An aromatic side chain, a phenylalanine in a loop flanked by acidic residues, is the landmark of this site. The target is an EfeO-type cupredoxin-like domain-containing protein from Rhodospirillales, possibly just one domain of it, and the binder is a 91-residue minibinder.

Target sequence: MKIQSGLIAATLVLGSIFSVASGSTDALADDARIIKVEIQDHKFTPDRIEVAAGETFILEVSNRDPLPEEFESMALHIEKVIAGHTDGKIRINGLEAGEYAFIGEFHADQANGVIVVK

Starting binder: QRRYTRELRDARGRRYSLTVTLDEDDEGSLANAAIAVRKAIRKMPDLAKSPDARKVVEDFLRLALERGEDFPPSLRFRPGRVRITLEELPQ

Predicted complex (target, then binder):
Amino acid sequence: MKIQSGLIAATLVLGSIFSVASGSTDALADDARIIKVEIQDHKFTPDRIEVAAGETFILEVSNRDPLPEEFESMALHIEKVIAGHTDGKIRINGLEAGEYAFIGEFHADQANGVIVVK
Amino acid sequence: QRRYTRELRDARGRRYSLTVTLDEDDEGSLANAAIAVRKAIRKMPDLAKSPDARKVVEDFLRLALERGEDFPPSLRFRPGRVRITLEELPQ
């Protein structure tokens, strides 16, 4: 039997997690740039975000639609559901140069974007 | 046990029957069902691009909202709690 149940705690509890923890030092210098992104009519605005290599930043995703959406980037290993008419914040620690696609999982044919790290 | 059936066409016109089965003991989370359906459809490129696929996902999201389910359902999606069958229908 898998131990999934108990470890809700584990995971979760320690869910503790504030995985923030894992970027602990960066948390101490928390003046990361906030980049605002809007979801409306199942689209991200902006859908292209440029940041510097090594830059830590916070995406503030505002879902203006009534249905929930999931900000998802396989490249960044991020999946965050944002309820209709709410905001979500996602901290992204410094990235290597490259392009990191993201989607709105529930409307992936319409909700697409890219983070370009230079 | 709750069961939902939807028909959809892919981009090539092939027809499918989607069946979603929720166990009552799992509280029948329709929010998790919507996520599971979307991920299953995503594995089929011709279906993922069809308007029918978007409508089916939206149907489950609306059902979840109508039942007052919380978002985010947070978690982890586990196929074993939501069973999805996708079957191509004869022409």

Every structure and binding effect described here is computed, and none is an experimental finding.

The landmark is the target's Phe106, initially touched by the binder's Ile35 in helix 1 and Val57 and Leu61 in helix 3. Basic residues on these helices pair with the target's Glu72, Glu79, Glu105 and Asp109, while a binder loop rests against the target's Pro68 and Val81. Each variant is made from the template, the best design so far, and compared with it.

## Variant 1: F71L

For binding to the target, F71L is predicted to be harmful. In the template, the binder's loop residue Phe71 lies against the target's Pro68, a common pairing of aromatic and proline rings. With leucine, the model cannot place the binder reliably, so there are no new contacts to interpret. Losing the flat ring is a plausible cause, and Phe71 stays.

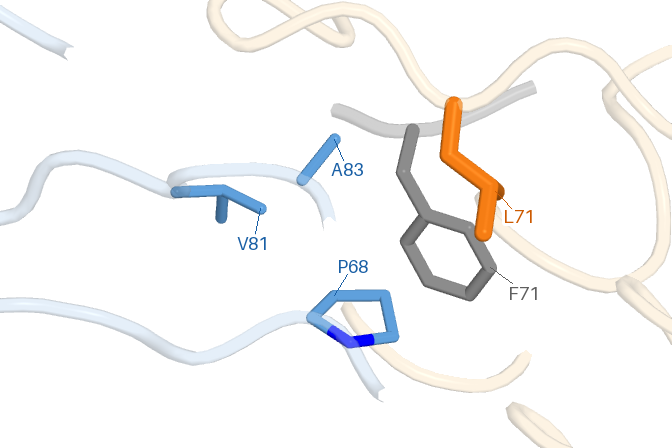
F71L near the target's Pro68, Val81 and Ala83, with the old side chain in gray, the new one in orange and target residues in blue. These views use one predicted model apiece and draw its polar contacts as dashes; the discussion ignores those that don't recur across predictions.

## Variant 2: L61A and L65F

Should the binder carry L61A and L65F, its predicted affinity falls. Both positions are in helix 3, where Leu61 touches the target's Phe106 and Leu65 the target's Leu67. Shrinking one and enlarging the other may spoil the fit to this hydrophobic surface, but the modelled complex is too uncertain to show how, and neither mutation can be blamed individually. Both leucines stay.

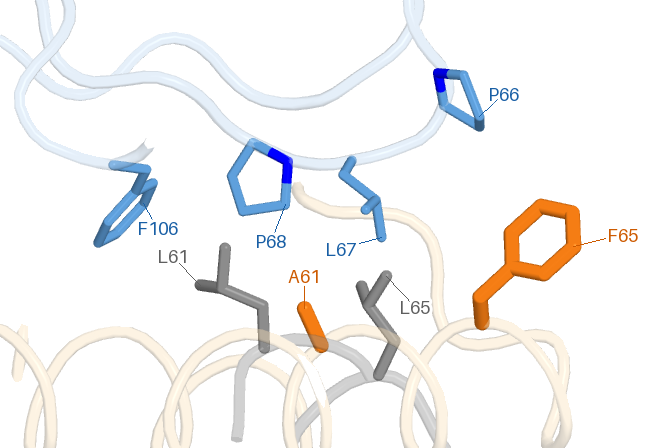
L61A and L65F beside the target's Pro66, Leu67, Pro68 and Phe106.

## Variant 3: I35R

The predicted call on I35R is better binding. The binder's Ile35, in helix 1, offers only a nonpolar contact with the target's Phe106. Arginine keeps that contact and adds salt bridges to the target's Glu70 and Glu79. A long stem with a charged tip seems well suited to a place where an aromatic ring borders acids.

Elsewhere, the binder's Lys39 pairs with the target's Glu72, and the backbone of the binder's Pro73 hydrogen-bonds to that of the target's Val81. This variant becomes the template.

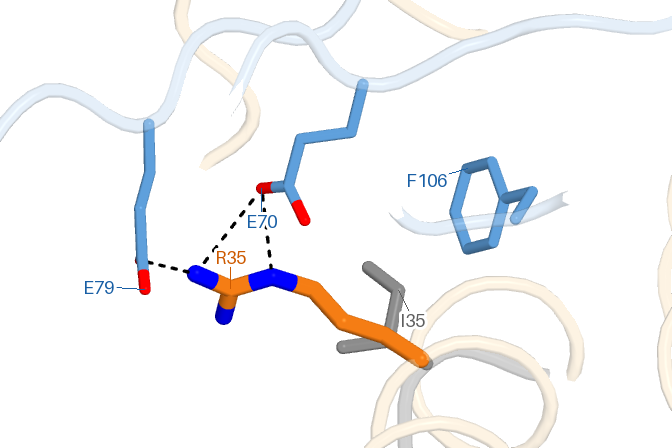
I35R with the target's Glu70, Glu79 and Phe106.

## Variant 4: P73D

P73D is expected to hurt binding. The binder's loop residue Pro73 leans on the target's Lys80 and shares a backbone hydrogen bond with the target's Val81. Aspartate preserves both and adds a salt bridge to Lys80, so the contacts do not explain the decline. An exposed ion pair may be worth less than the rigidity of proline. The template is unchanged.

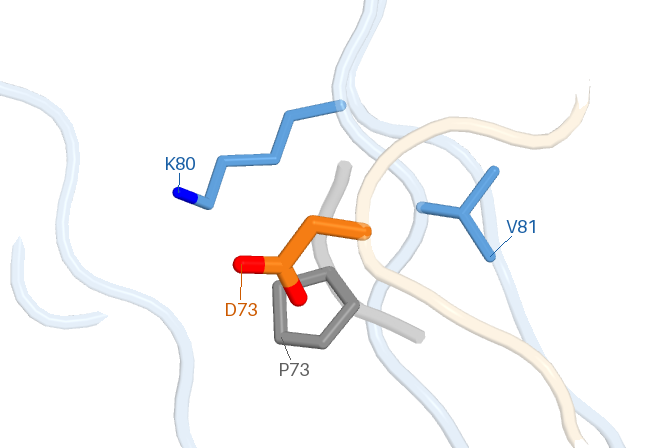
P73D next to the target's Lys80 and Val81.

## Variant 5: R38A and P73D

With R38A and P73D together, predicted affinity rises. In helix 1, the binder's Arg38 lies along the target's Glu105 and hydrogen-bonds to its backbone. Alanine gives up that bond but touches both Glu105 and Phe106, and the binder settles in a new position. Its Asp73 now only grazes the target's Lys80 and Val81.

The binder's Lys39 gains a salt bridge to Glu105, and its Arg42 reaches the target's Ile103. Meanwhile, its Arg35 lets go of the target's Glu79, and its Arg54 leaves the target's His107. Since P73D alone is unfavorable, the gain probably comes from R38A or from the combination, perhaps because a small residue lets helix 1 seat better. Both mutations enter the template.

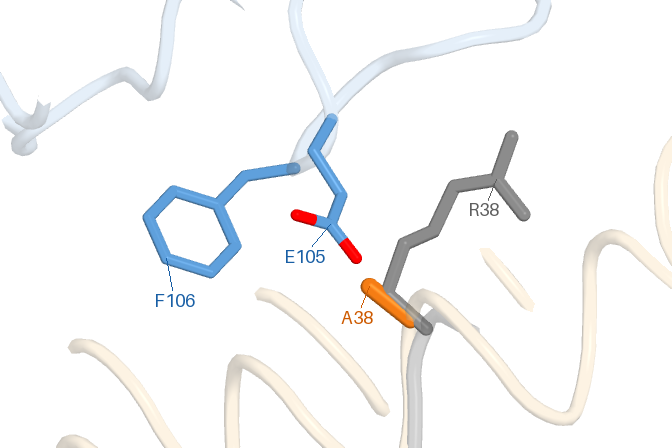
R38A by the target's Glu105 and Phe106, with the old binder overlaid on the new pose.

## Variant 6: E58D

The model calls E58D an improvement. The binder's Glu58, in helix 3, touches the target's Leu67 and His107 and hydrogen-bonds to the histidine. Aspartate, one carbon shorter, retains the hydrogen bond and the Leu67 contact, with less bulk against His107.

The binder moves again. Its Arg42 trades a salt bridge with the target's Glu72 for a hydrogen bond to the backbone of the target's Glu105, while its Ala38 and Arg54 lose packing against the target's Glu105 and Asp109, respectively. The shorter acid may hold His107 at a spacing that suits the rest of the interface. E58D is carried forward.

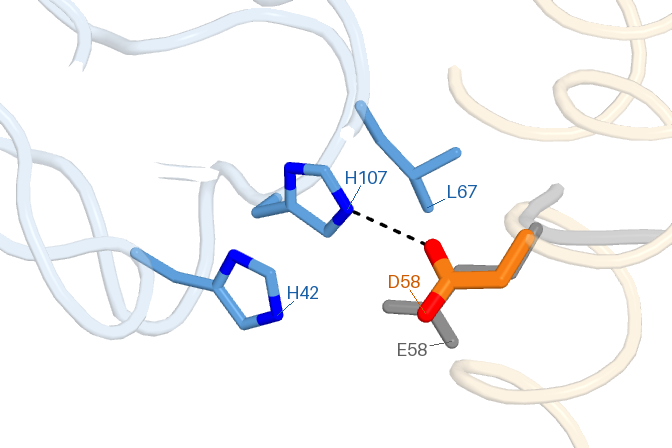
E58D among the target's His42, Leu67 and His107.

## Variant 7: V56A

For predicted binding, V56A is inconsequential. Position 56 is in the binder's helix 3, but neither valine nor alanine makes lasting contact with the target, so trimming it takes nothing from the interface. The template keeps valine.

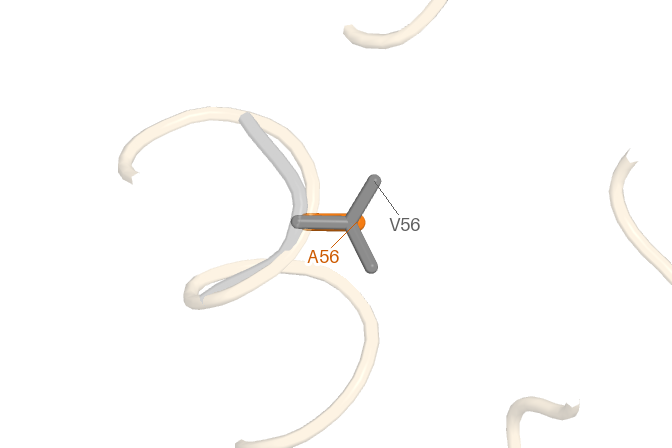
V56A, with no target residue near enough to be drawn.

## Variant 8: A31L and R83K

Should the binder carry A31L and R83K, its affinity is expected to hold steady. In helix 1, Ala31 has no persistent target contact, whereas leucine reaches the target's Phe106. Position 83, in the binder's third strand, stays clear of the interface with either basic residue. The binder's Leu61 also picks up the target's Pro68. The extra hydrophobic contact brings no evident net benefit, and neither mutation is kept.

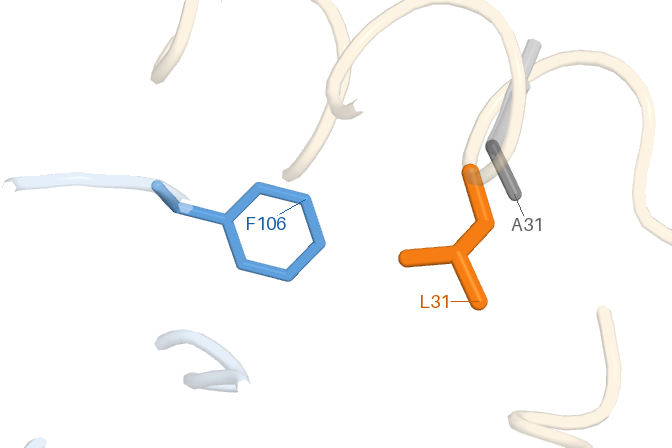
A31L beside the target's Phe106.

## Variant 9: K39Y and L61F

For K39Y with L61F, the predicted call is much worse binding. In helix 1, the binder's Lys39 forms a salt bridge with the target's Glu105, and the uncharged tyrosine finds no stable partner. In helix 3, Phe61 keeps leucine's contacts with the target's Leu67 and Phe106 and adds Pro68.

The binder is displaced. Its Arg42 loses the hydrogen bond to Glu105, its Val57 leaves Phe106 and its Arg62 leaves Leu67. New contacts, from its Asp58 to the target's His42 and from its Leu65 to Leu67, apparently do not compensate. Lost charge and added bulk may both matter, and the template stands.

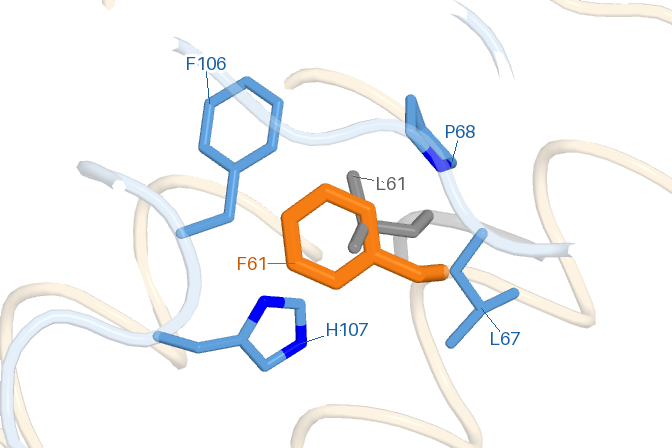
L61F with the target's Leu67, Pro68, Phe106 and His107.

## Variant 10: L75A

L75A makes little difference to predicted binding. The binder's loop residue Leu75 hydrogen-bonds through its backbone to the target's Glu79, while Ala75 has no consistent contact. The binder's Ser74 also releases Glu79, and its Arg42 leaves the target's Ala108. These contacts appear to contribute little. Leucine remains in the template.

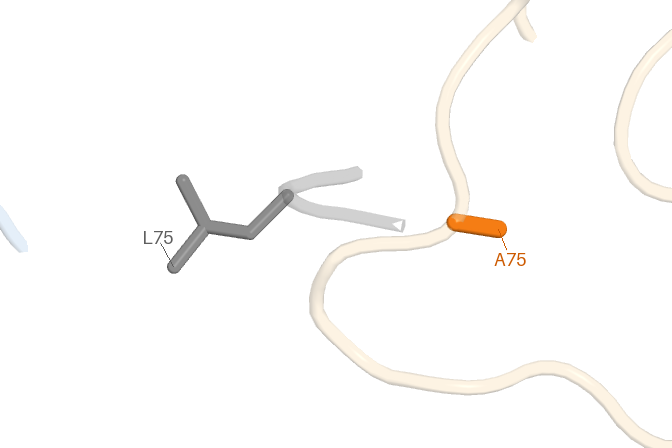
L75A, with the old binder overlaid on the new pose and no target residue close enough to show.

## Variant 11: K49F and L61F

If the binder takes on K49F and L61F, its computed affinity drops sharply. In helix 2, Lys49 only brushes the target's Asp109. Phenylalanine makes fuller contact, but sets a nonpolar ring against a carboxylate and removes a complementary charge. Phe61 again spans the target's Leu67, Pro68 and Phe106, and the binder moves, pulling its Val57 off Phe106 and its Arg62 off Leu67. This variant cannot separate the two effects, and neither mutation is kept.

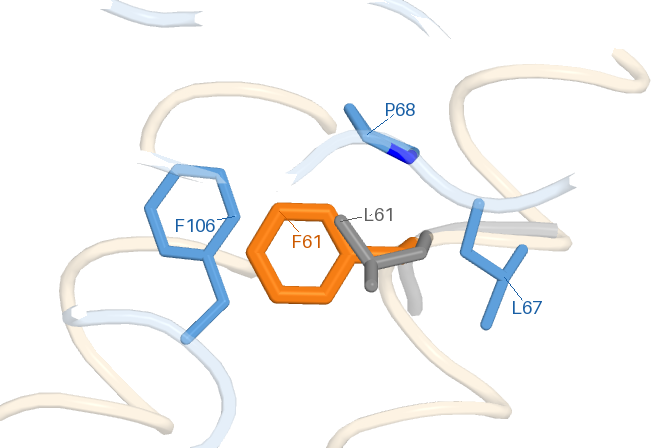
L61F against the target's Leu67, Pro68 and Phe106, with the old binder overlaid on the new pose.

## Variant 12: L61F

On its own, L61F is called worse by the model. The ring adds the target's Pro68 to leucine's contacts with Leu67 and Phe106, and the binder repositions. As in variant 9, its Asp58 reaches the target's His42 and its Leu65 reaches Leu67, while its Ser74 here loses the target's Glu79.

In every L61F variant, the binder's Val57 parts from Phe106 and its Arg62 from Leu67, suggesting that the ring props helix 3 away from the target. The steeper declines in variants 9 and 11 imply that K39Y and K49F each add a cost, at least alongside L61F. Leu61 stays.

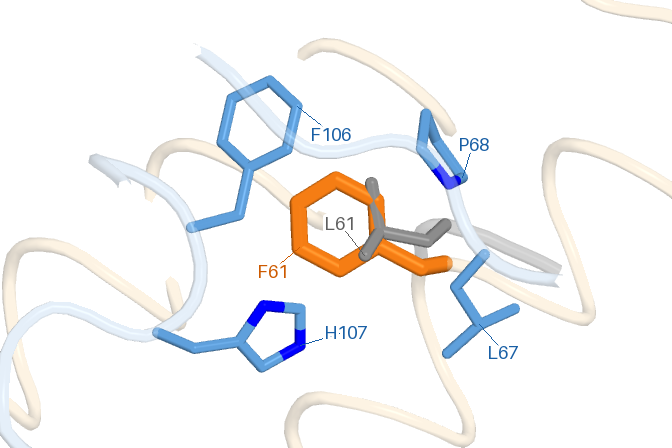
L61F amid the target's Leu67, Pro68, Phe106 and His107.

## Variant 13: R42M and F71L

Together, R42M and F71L are predicted to be very harmful to binding. In helix 1, the binder's Arg42 hydrogen-bonds to the backbone of the target's Glu105 and touches Ala108. Methionine contacts the target's Ala108 and Asp109, but has neither the charge nor the hydrogen-bond donors of arginine. In the binder's loop, Leu71 keeps the target's Pro68 and adds Val81, and the binder as a whole moves. F71L is already unfavorable in the starting design, so the loss cannot be assigned to R42M alone. The template is retained.

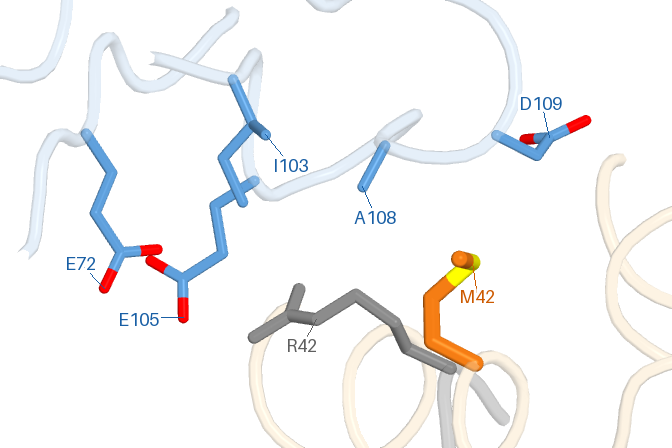
R42M near the target's Glu72, Ile103, Glu105, Ala108 and Asp109.

## Variant 14: F71Y

Should the binder carry F71Y, its modelled affinity falls. Tyrosine preserves the loop's contact with the target's Pro68 and extends to Val81, so no lost contact accounts for the result. Its hydroxyl may be poorly accommodated on this nonpolar patch. With leucine also disfavored, the position seems to prefer an unsubstituted aromatic ring, and Phe71 stays.

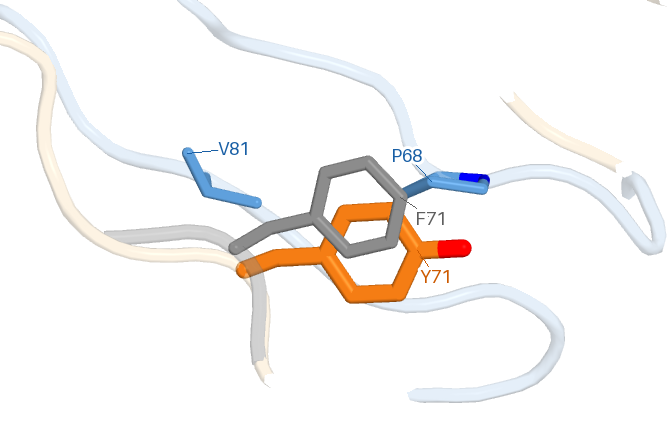
F71Y by the target's Pro68 and Val81, with the old binder overlaid on the new pose.

## Variant 15: A34L

The predicted verdict on A34L is far weaker binding. The binder's Ala34, in helix 1, touches the target's Phe106. Leucine does too, but the binder sits differently, losing the hydrogen bonds from its Arg42 to the target's Glu105 backbone and from its Ser74 to the target's Glu79. Its Lys39 and Arg42 gain salt bridges to the target's Glu79 and Glu72, respectively, without rescuing the result. There is probably too little room beside Phe106 for leucine. Alanine is kept.

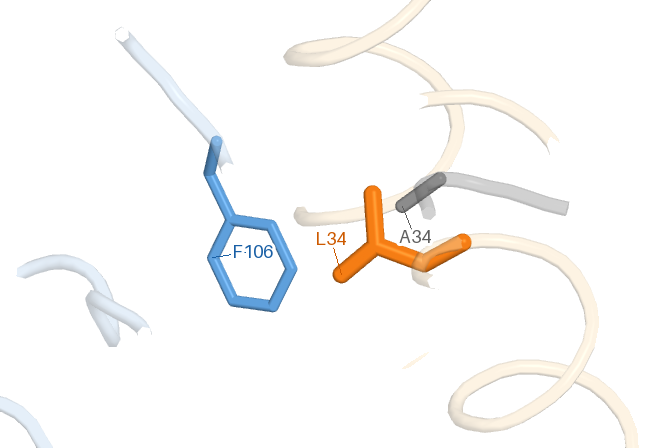
A34L against the target's Phe106.

## Variant 16: R35I

R35I, a return to the starting residue, is expected to be detrimental. In the template, the binder's Arg35 pairs with the target's Glu70 and lies against Glu105 and Phe106. Isoleucine retains only Phe106. The binder moves, and its Arg42 swaps the Glu105 backbone for the target's Glu72. This agrees with variant 3 and suggests that arginine's reach and charge still matter in the present arrangement. Arg35 stays.

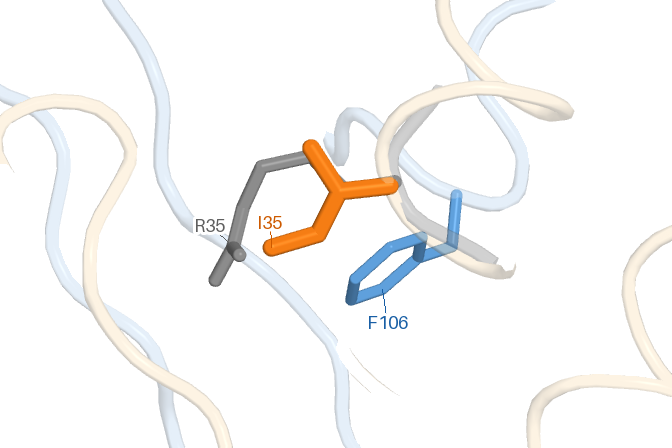
R35I beside the target's Phe106, with the old binder overlaid on the new pose.

## Variant 17: R42Y and L75A

With R42Y and L75A, predicted affinity goes down. In helix 1, Tyr42 spreads over the target's Phe106, His107, Ala108 and Asp109, but lacks arginine's hydrogen bond to the Glu105 backbone. In the binder's loop, Ala75 this time keeps the backbone hydrogen bond to the target's Glu79. The binder adjusts its position, and its Arg35 gains a salt bridge to Glu105.

Because L75A alone is about neutral, R42Y is the likelier cause. As with methionine, broader contact seems a poor substitute for a charged hydrogen-bond donor. Neither mutation is adopted.

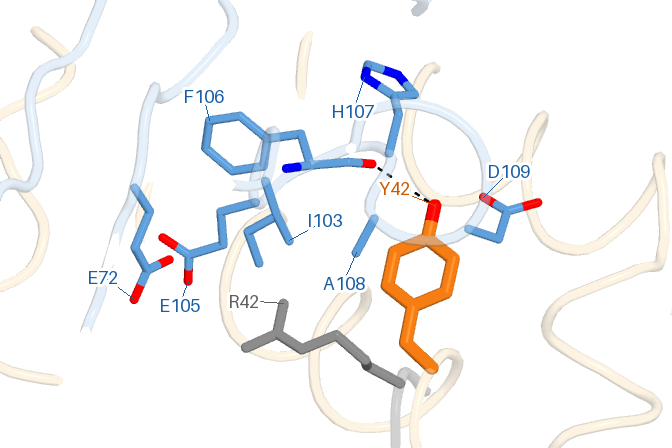
R42Y with the target's Glu72, Ile103 and the stretch from Glu105 to Asp109.

## The resulting design

The best design is variant 6, carrying I35R, R38A, E58D and P73D. It is predicted to bind far better than the starting design, and its interface is modelled with confidence.

Final binder: QRRYTRELRDARGRRYSLTVTLDEDDEGSLANAARAVAKAIRKMPDLAKSPDARKVVDDFLRLALERGEDFPDSLRFRPGRVRITLEELPQ

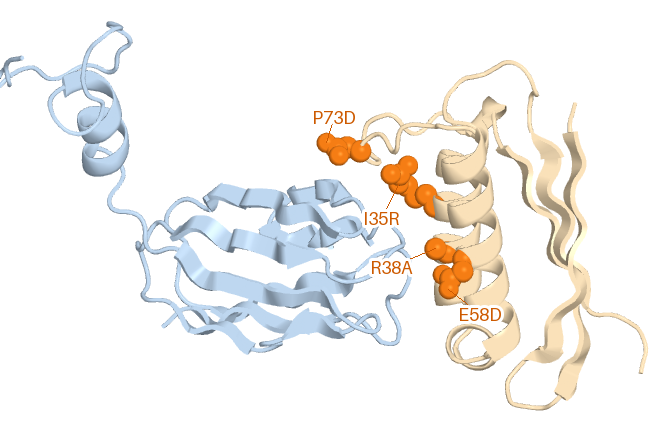
The whole final complex, with the target in pale blue, the binder in pale orange and side chains that differ from the start as orange spheres.

## What this target wants

The predictions favor a close, uncrowded fit around the target's Phe106, provided by the binder's Ala34, Val57, Leu61 and the stem of Arg35. Position 34 does best small and position 61 as leucine. Alanine at 38 is favored too, though it is tested only with P73D.

The surrounding acidic surface favors long, basic side chains on the binder: Arg35 for the target's Glu70, Lys39 for the Glu105 side chain and Arg42 for its backbone. The binder's Arg54 pairs with the target's Asp109, but is never varied. Opposite the target's His107, the short acid Asp58 is preferred to glutamate. The target's Leu67 and Pro68 are covered by the binder's Leu61, Arg62, Leu65 and Phe71, with phenylalanine preferred at 71 to both leucine and tyrosine.

Binder positions 31, 56, 75 and 83 appear tolerant of the mutations tried. The binder's Asp73 ends up near the like charge of the target's Glu70, so it should not be assumed to help. The predictions argue against extra bulk at 34 or 61, against replacing the basic residues at 35, 39 and 42 with hydrophobic or aromatic ones, and against judging a mutation by its added contacts when it unseats its neighbors.